# Substitutions in a minibinder against a SmpA / OmlA family protein

The target is a SmpA / OmlA family protein from Sphingomonadales.

Target sequence: MIRKLAIFAMLPAVAGCASTIPPPAPALPTAAQSALNDVAGLDLVMGKTARQLVRLFGNPRADVSEPPARKLQFSSGACILDAYLYPSPNGGENRVTHIDTRRSDGAVVDRVSCVNALRTR

Starting binder sequence: SMRLKITIRFRDADGRPVSRTLTTDDLELVREWLREVHRDFAAAAGEPPDPSLVEVSSLDPAEIKRVLQRLMYKFPDQIRGHSVTVERLN

Here is the predicted structure of the unmutated complex.
């Protein structure tokens, strides 16, 4: 008995544009995962102002403003870091509340490794 | 290197003021940003994106301004009272 069914399974692949910069919106990180993976490296960037990030990483590739939010993008060639800056509740300059990292090809990269690559480039 | 500050301002379909600014010296980041702006307008209009609307060949301020003005004109129900500036920074 031979049963050959050519099942054409159309997998709908929703390929998001990896290079698209989303609107700056606060995203709540998963705190437990952030604490386990991001101990010393993320203290360098979290809560920092735009001026402090430029001092740390040099000129950003992109500076995007959609008030009250701001996004700075830094790249080391292998790693892209997007920093999202928002007003603090007690006033003052916008500060980093969230970061995203990816490789230039859009693949996931460790956040601490990305910060370190940007510091040493 | 040539840094540009690109700003669009408009009221959205809900009448809310929107301001979007990109500062960069990287042509590919300008292209990415224009594609993002276009996708947002097309999505708001319920239309598929058309990549030919946002092609730019250089960091020429006049070219970028024309592309953005043409783009915003194509979405009159979603984009109201719009302005575009492209400023060359020293």

All structures described here, and all gains, losses and neutral effects, are computed rather than measured.

## Strand 2, helix 1 and their neighbours

Introduced into the starting binder, L22F, E32K and R39E give a predicted affinity that is compromised. Binder L22, on strand 2, only grazes target A62, D63 and V64, while binder E32 and R39, on helix 1, make no lasting contact. The variant cannot be placed reliably on the target, so neither the larger ring nor either charge reversal can be singled out. The starting design remains the running best.

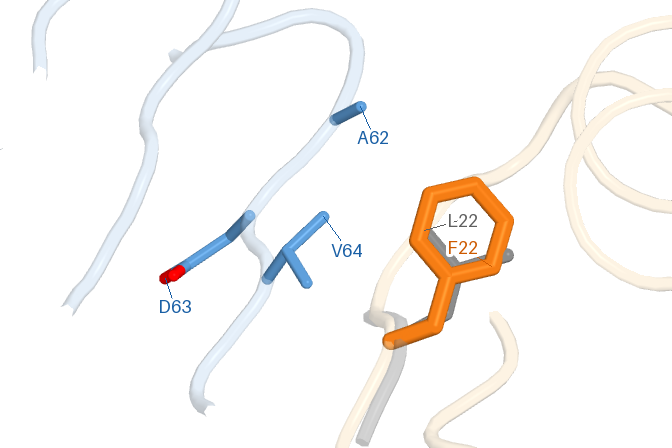
L22F is shown beside target A62, D63 and V64, with the old side chain in gray, the new one in orange and target residues in blue. These views use one predicted model apiece and draw its polar contacts as dashes; the discussion ignores those that don't recur across predictions.

By the model's reckoning, the R20E, D26K and L29K variant is a far weaker binder than the running best. Beforehand, binder R20 forms a salt bridge with target E66, binder loop residue D26 forms one with target R61, and binder L29 rests against that same arginine. Each substitution would put a like charge beside a target residue. Repulsion is thus a plausible cause, although no dependable pose emerges and the individual effects are unresolved.

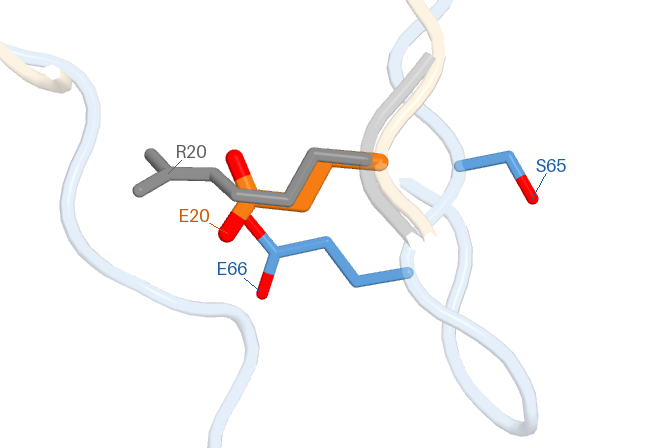
R20E is shown near target S65 and E66, with the variant overlaid on the earlier pose.

With L22I, the design likely ranks above the running best as a binder. Where leucine only brushes the target strand, isoleucine packs against target V64, and binder T24 gains contact with target A62. A β-branched side chain suits an extended backbone, and may help seat strand 2 while presenting a nonpolar surface to the valine. L22I is carried forward.

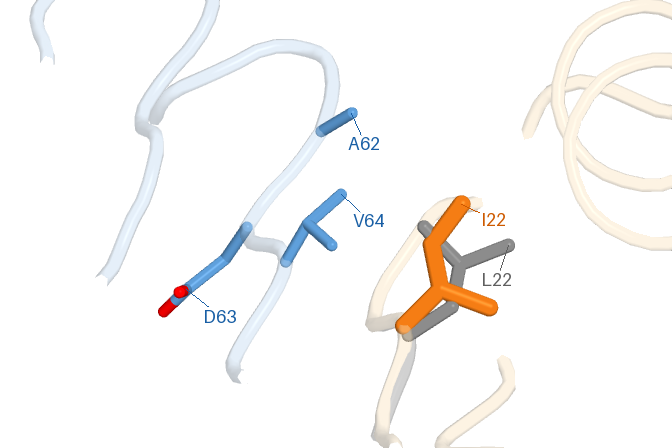
L22I is shown with target A62, D63 and V64, with the old binder overlaid on the new pose.

With R11K in place, predicted binding stays level. Neither arginine nor lysine at this strand 1 position keeps contact with the target. The pose shifts, but an exchange that preserves charge away from the interface appears to matter little, and the binder keeps R11.

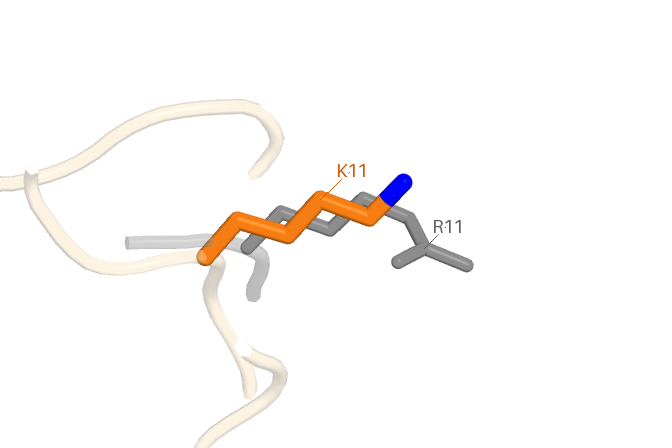
R11K is shown with no target residue close enough to draw.

## Helix 1 and the adjoining loop and strand

Introduced together, S19D, L29F and D40Y give a predicted affinity that is improved. Binder position 19 skims target S65, E66 and P67 both before and after. On helix 1, F29 extends the leucine's contact with target R61 to target A62 and Q73, and Y40 lies against target C17 and S19, where the aspartate has no steady partner.

The pose also shifts: binder E32 gains salt bridges with target R61 and R102, binder D26 packs against target R61, and binder R3 loses a hydrogen bond to the backbone of target P60. This design alone cannot apportion the gain, and all three substitutions are carried forward.

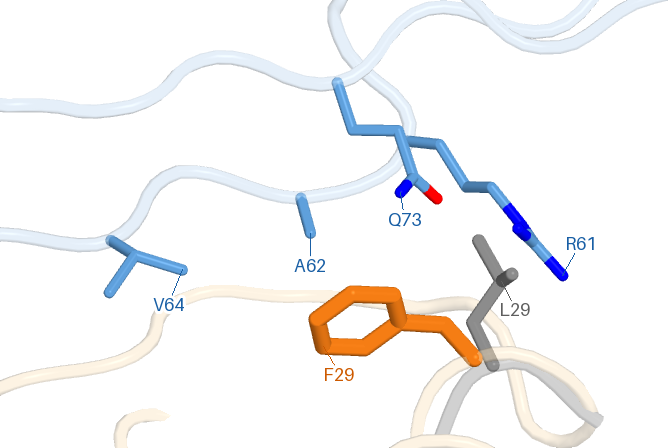
L29F is shown with target R61, A62, V64 and Q73, with the old binder overlaid on the new pose.

By the model's reckoning, the Y40R variant is about as good a binder as the running best. The tyrosine's packing against target C17 and S19 gives way, in a shifted pose, to glancing contacts with target A9, A15 and A18. This suggests that the contact with the target's N-terminal region contributes little. The binder retains Y40.

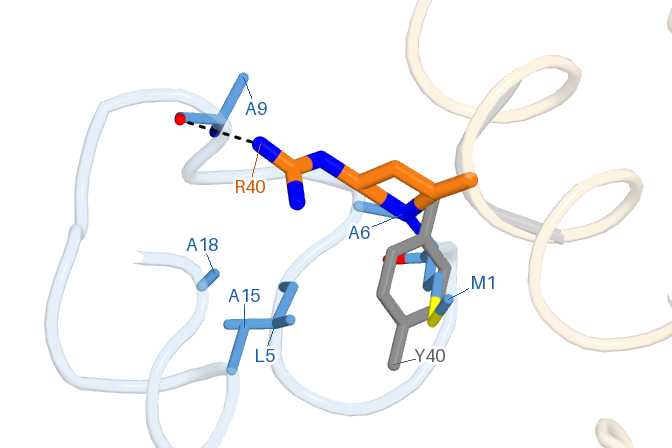
Y40R is shown in an overlay with target residues including A9, A15 and A18.

With D26W, the design likely ranks far below the running best as a binder. The loop aspartate both packs against target R61 and pairs with its charge, whereas the tryptophan variant has no reliable placement. An indole cannot replace the salt bridge and may be too bulky for the site, so the binder keeps D26.

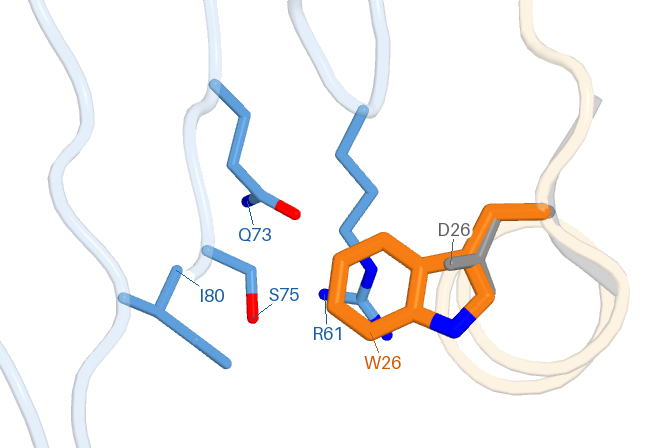
D26W is shown on the earlier pose with target R61, Q73, S75 and I80.

With T21Q, E32W and A44I in place, predicted binding falls sharply. In the running best, binder T21 shares a backbone hydrogen bond with target S65, binder E32 bridges target R61 and R102, and binder A44 on helix 1 has no regular partner. The variant's pose is uncertain. Loss of the carboxylate is a reasonable explanation, but the other substitutions may contribute, and none is kept.

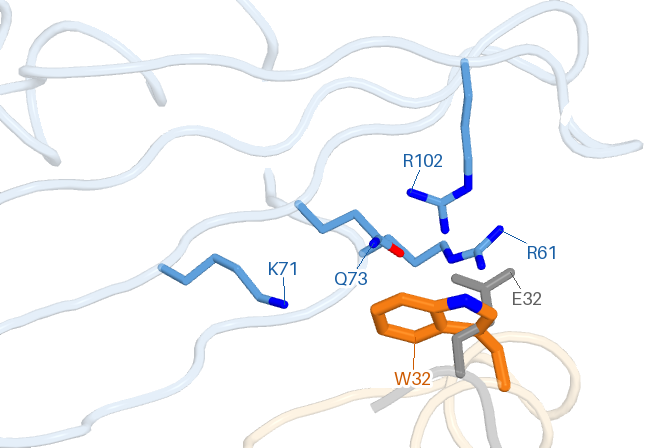
E32W is shown with target R61, K71, Q73 and R102.

Introduced into the binder, the reversion F29L gives a computed affinity that is severely compromised. Leucine still meets target R61 but no longer packs against target A62 or Q73. As the pose shifts, binder E32 loses its salt bridges and binder D26 its packing against target R61, while binder R3 regains its bond to target P60.

Because binder D19 and Y40 are still present, this design isolates position 29 as important to the earlier gain, perhaps through how it positions the neighbouring acidic residues. F29 stays in the running best.

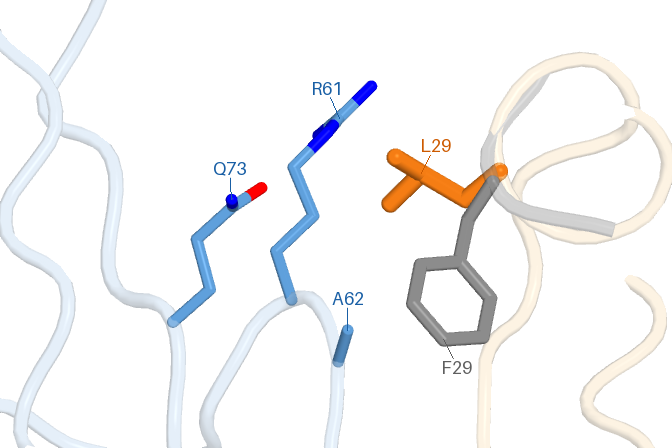
F29L is shown with target R61, A62 and Q73, with the old binder overlaid on the new pose.

By the model's reckoning, the E32M variant is a far weaker binder than the running best. Methionine has roughly the reach of glutamate but no charge, and in a shifted pose the salt bridges give way to faint contacts with target R61, I80 and R102. This single substitution supports the inference that the target's arginine pair favors an acidic partner, and binder E32 is retained.

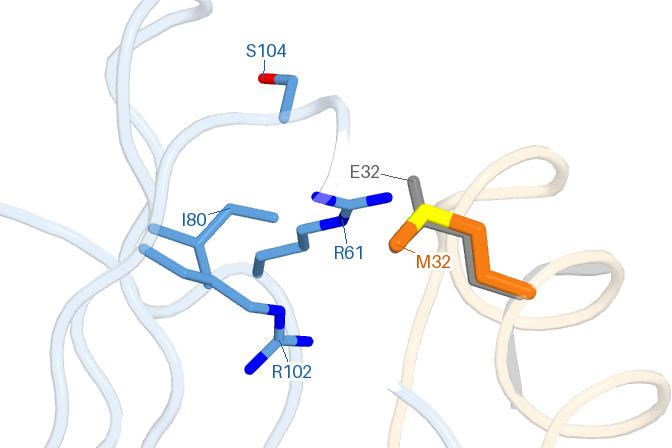
E32M is shown in an overlay with target R61, I80, R102 and S104.

## Along strand 2

With T24W, the design likely ranks far below the running best as a binder. Binder T24 hydrogen bonds to the backbone of target R61 and sits against target A62. No trustworthy pose is found with tryptophan, which lacks the hydroxyl and probably cannot fit so close to the target backbone. The threonine stays.

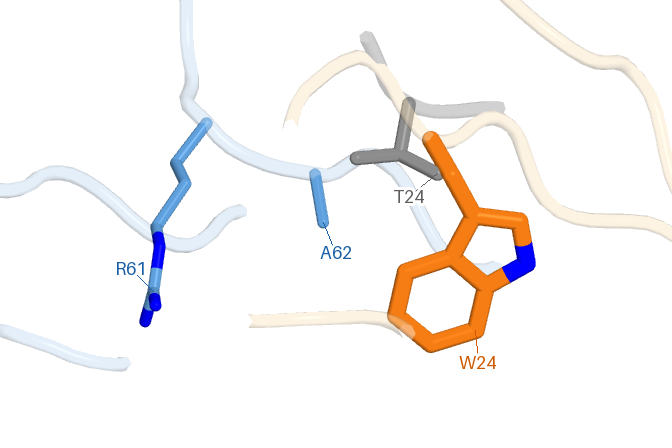
T24W is shown on the earlier pose with target R61 and A62.

With R20H in place, modelled binding falls. In the running best, binder R20 forms a salt bridge with target E66 and a hydrogen bond to the backbone of target A18. In a shifted pose, histidine packs against target E66 and hydrogen bonds to it. Being shorter and mostly neutral, it seems only a partial substitute for arginine and is not adopted.

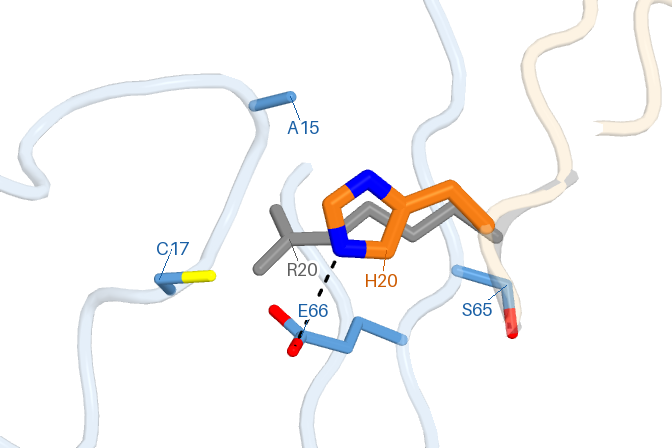
R20H is shown in an overlay with target A15, C17, S65 and E66.

Introduced together, R20G, E32Q and F41M give a predicted affinity that is reduced. Binder G20 and Q32 keep only marginal contacts, without the salt bridges to target E66, R61 and R102. The pose shifts and new nonpolar contacts appear: binder M41, on helix 1, and binder F10 meet target I7, while binder I8 and I22 meet target F8.

These contacts may partly offset the lost charge pairs, since the decline is milder than with E32M alone, but the effects cannot be separated. The running best is unchanged.

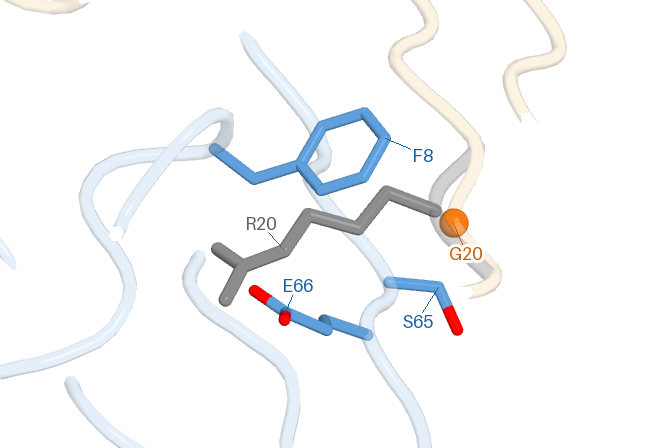
R20G is shown with target F8, S65 and E66, with the old binder overlaid on the new pose.

## Helix 1 and strand 2 around target V64

By the model's reckoning, the F29A variant is a stronger binder than the running best. Alanine keeps the contact with target R61 and gives up those with target A62 and Q73. In the shifted pose, binder I22 reaches target A62 and binder W33 packs against target V64, although binder E36 also comes near the like charge of target E66.

Both alanine and phenylalanine fare better than leucine here, so size alone does not explain the ranking. Each may allow a seating in which binder E32 reaches the target arginines, with alanine also letting its neighbours pack more closely. F29A is carried forward.

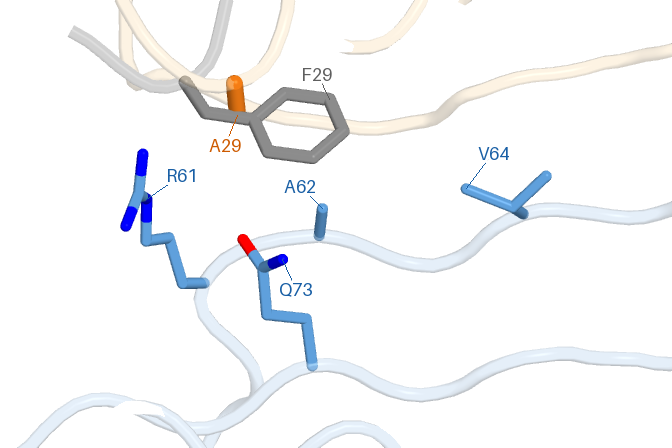
F29A is shown with target R61, A62, V64 and Q73.

With I22M, the design likely ranks far below the running best as a binder. Isoleucine contacts target A62 and V64, whereas methionine keeps only the valine. The pose shifts, and relieving the close approach of binder E36 to target E66 does not compensate. As in the comparison with leucine, a compact β-branched shape appears to matter beyond hydrophobicity, and binder I22 is kept.

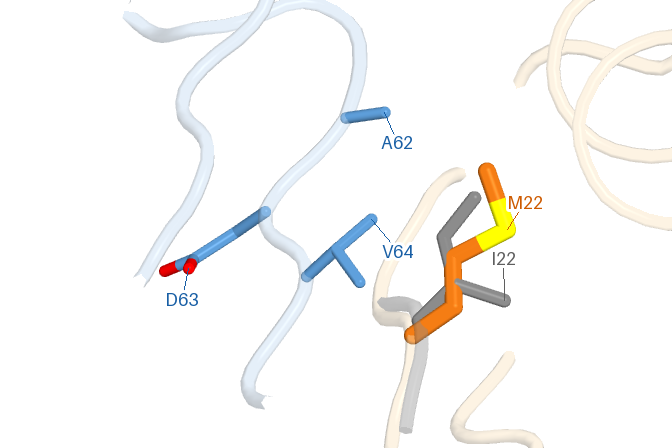
I22M is shown with target A62, D63 and V64, with the old binder overlaid on the new pose.

With T21S in place, predicted binding stays level. Both residues make the same backbone hydrogen bond with target S65. That interaction involves only main-chain atoms, which probably explains why the threonine methyl group is dispensable. The running best keeps T21.

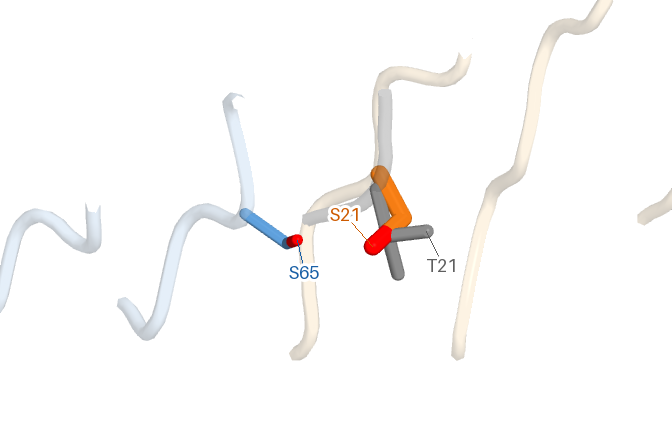
T21S is shown with target S65.

Introduced into the binder, E36A gives an expected affinity that is conserved. On helix 1, the glutamate forms a salt bridge with target K71 but also lies close to target E66. Alanine makes no persistent contact, and the pose shifts. Removing an attraction and a repulsion together may roughly cancel out, and the substitution is not adopted.

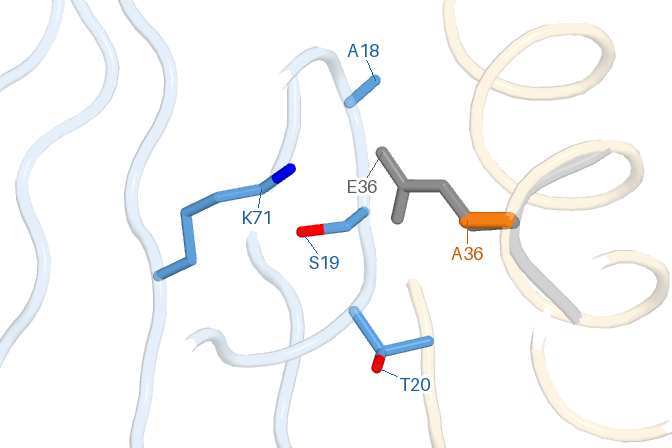
E36A is shown with target A18, S19, T20 and K71.

## The interface as a whole

The best design overall carries S19D, L22I, L29A and D40Y relative to the start. It ranks far above the starting design in predicted binding, and its interface is modelled with confidence.

Final binder sequence: SMRLKITIRFRDADGRPVDRTITTDDLEAVREWLREVHRYFAAAAGEPPDPSLVEVSSLDPAEIKRVLQRLMYKFPDQIRGHSVTVERLN

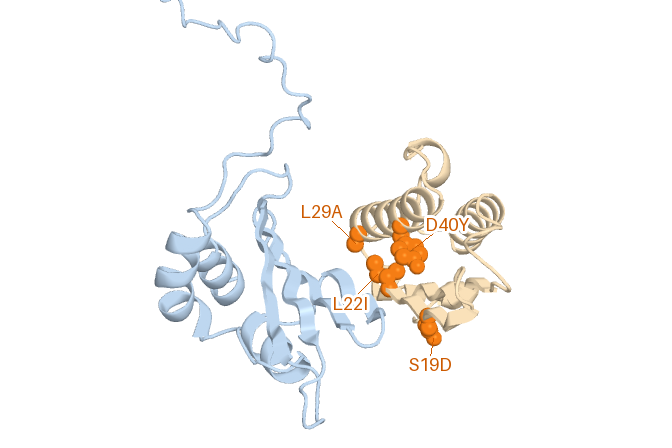
The final complex is shown with the target in pale blue, the binder in pale orange and side chains that differ from the start as orange spheres.

The predictions favor a binder strand that pairs with the target strand, through backbone hydrogen bonds from binder positions 21 and 23 to target S65 and D63. Binder position 21 accepts threonine or serine. Position 22 does best with isoleucine against target A62 and V64, and position 24 with a small hydrogen-bonding residue, threonine, beside the backbone of target R61. On helix 1, alanine at position 29 outranks phenylalanine, which outranks leucine, and with alanine binder W33 packs against target V64.

Around this core, the predictions favor complementary charges: acidic binder D26 facing target R61, acidic binder E32 facing target R61 and R102, and binder R20 beside target E66, although that last pair only packs together in the final model. Binder positions 11, 36 and 40 tolerate the single substitutions tried. The changes to avoid, by these predictions, are removing or reversing the charges at binder positions 20, 26 and 32, placing tryptophan at 24 or 26, and using methionine at 22 or leucine at 29.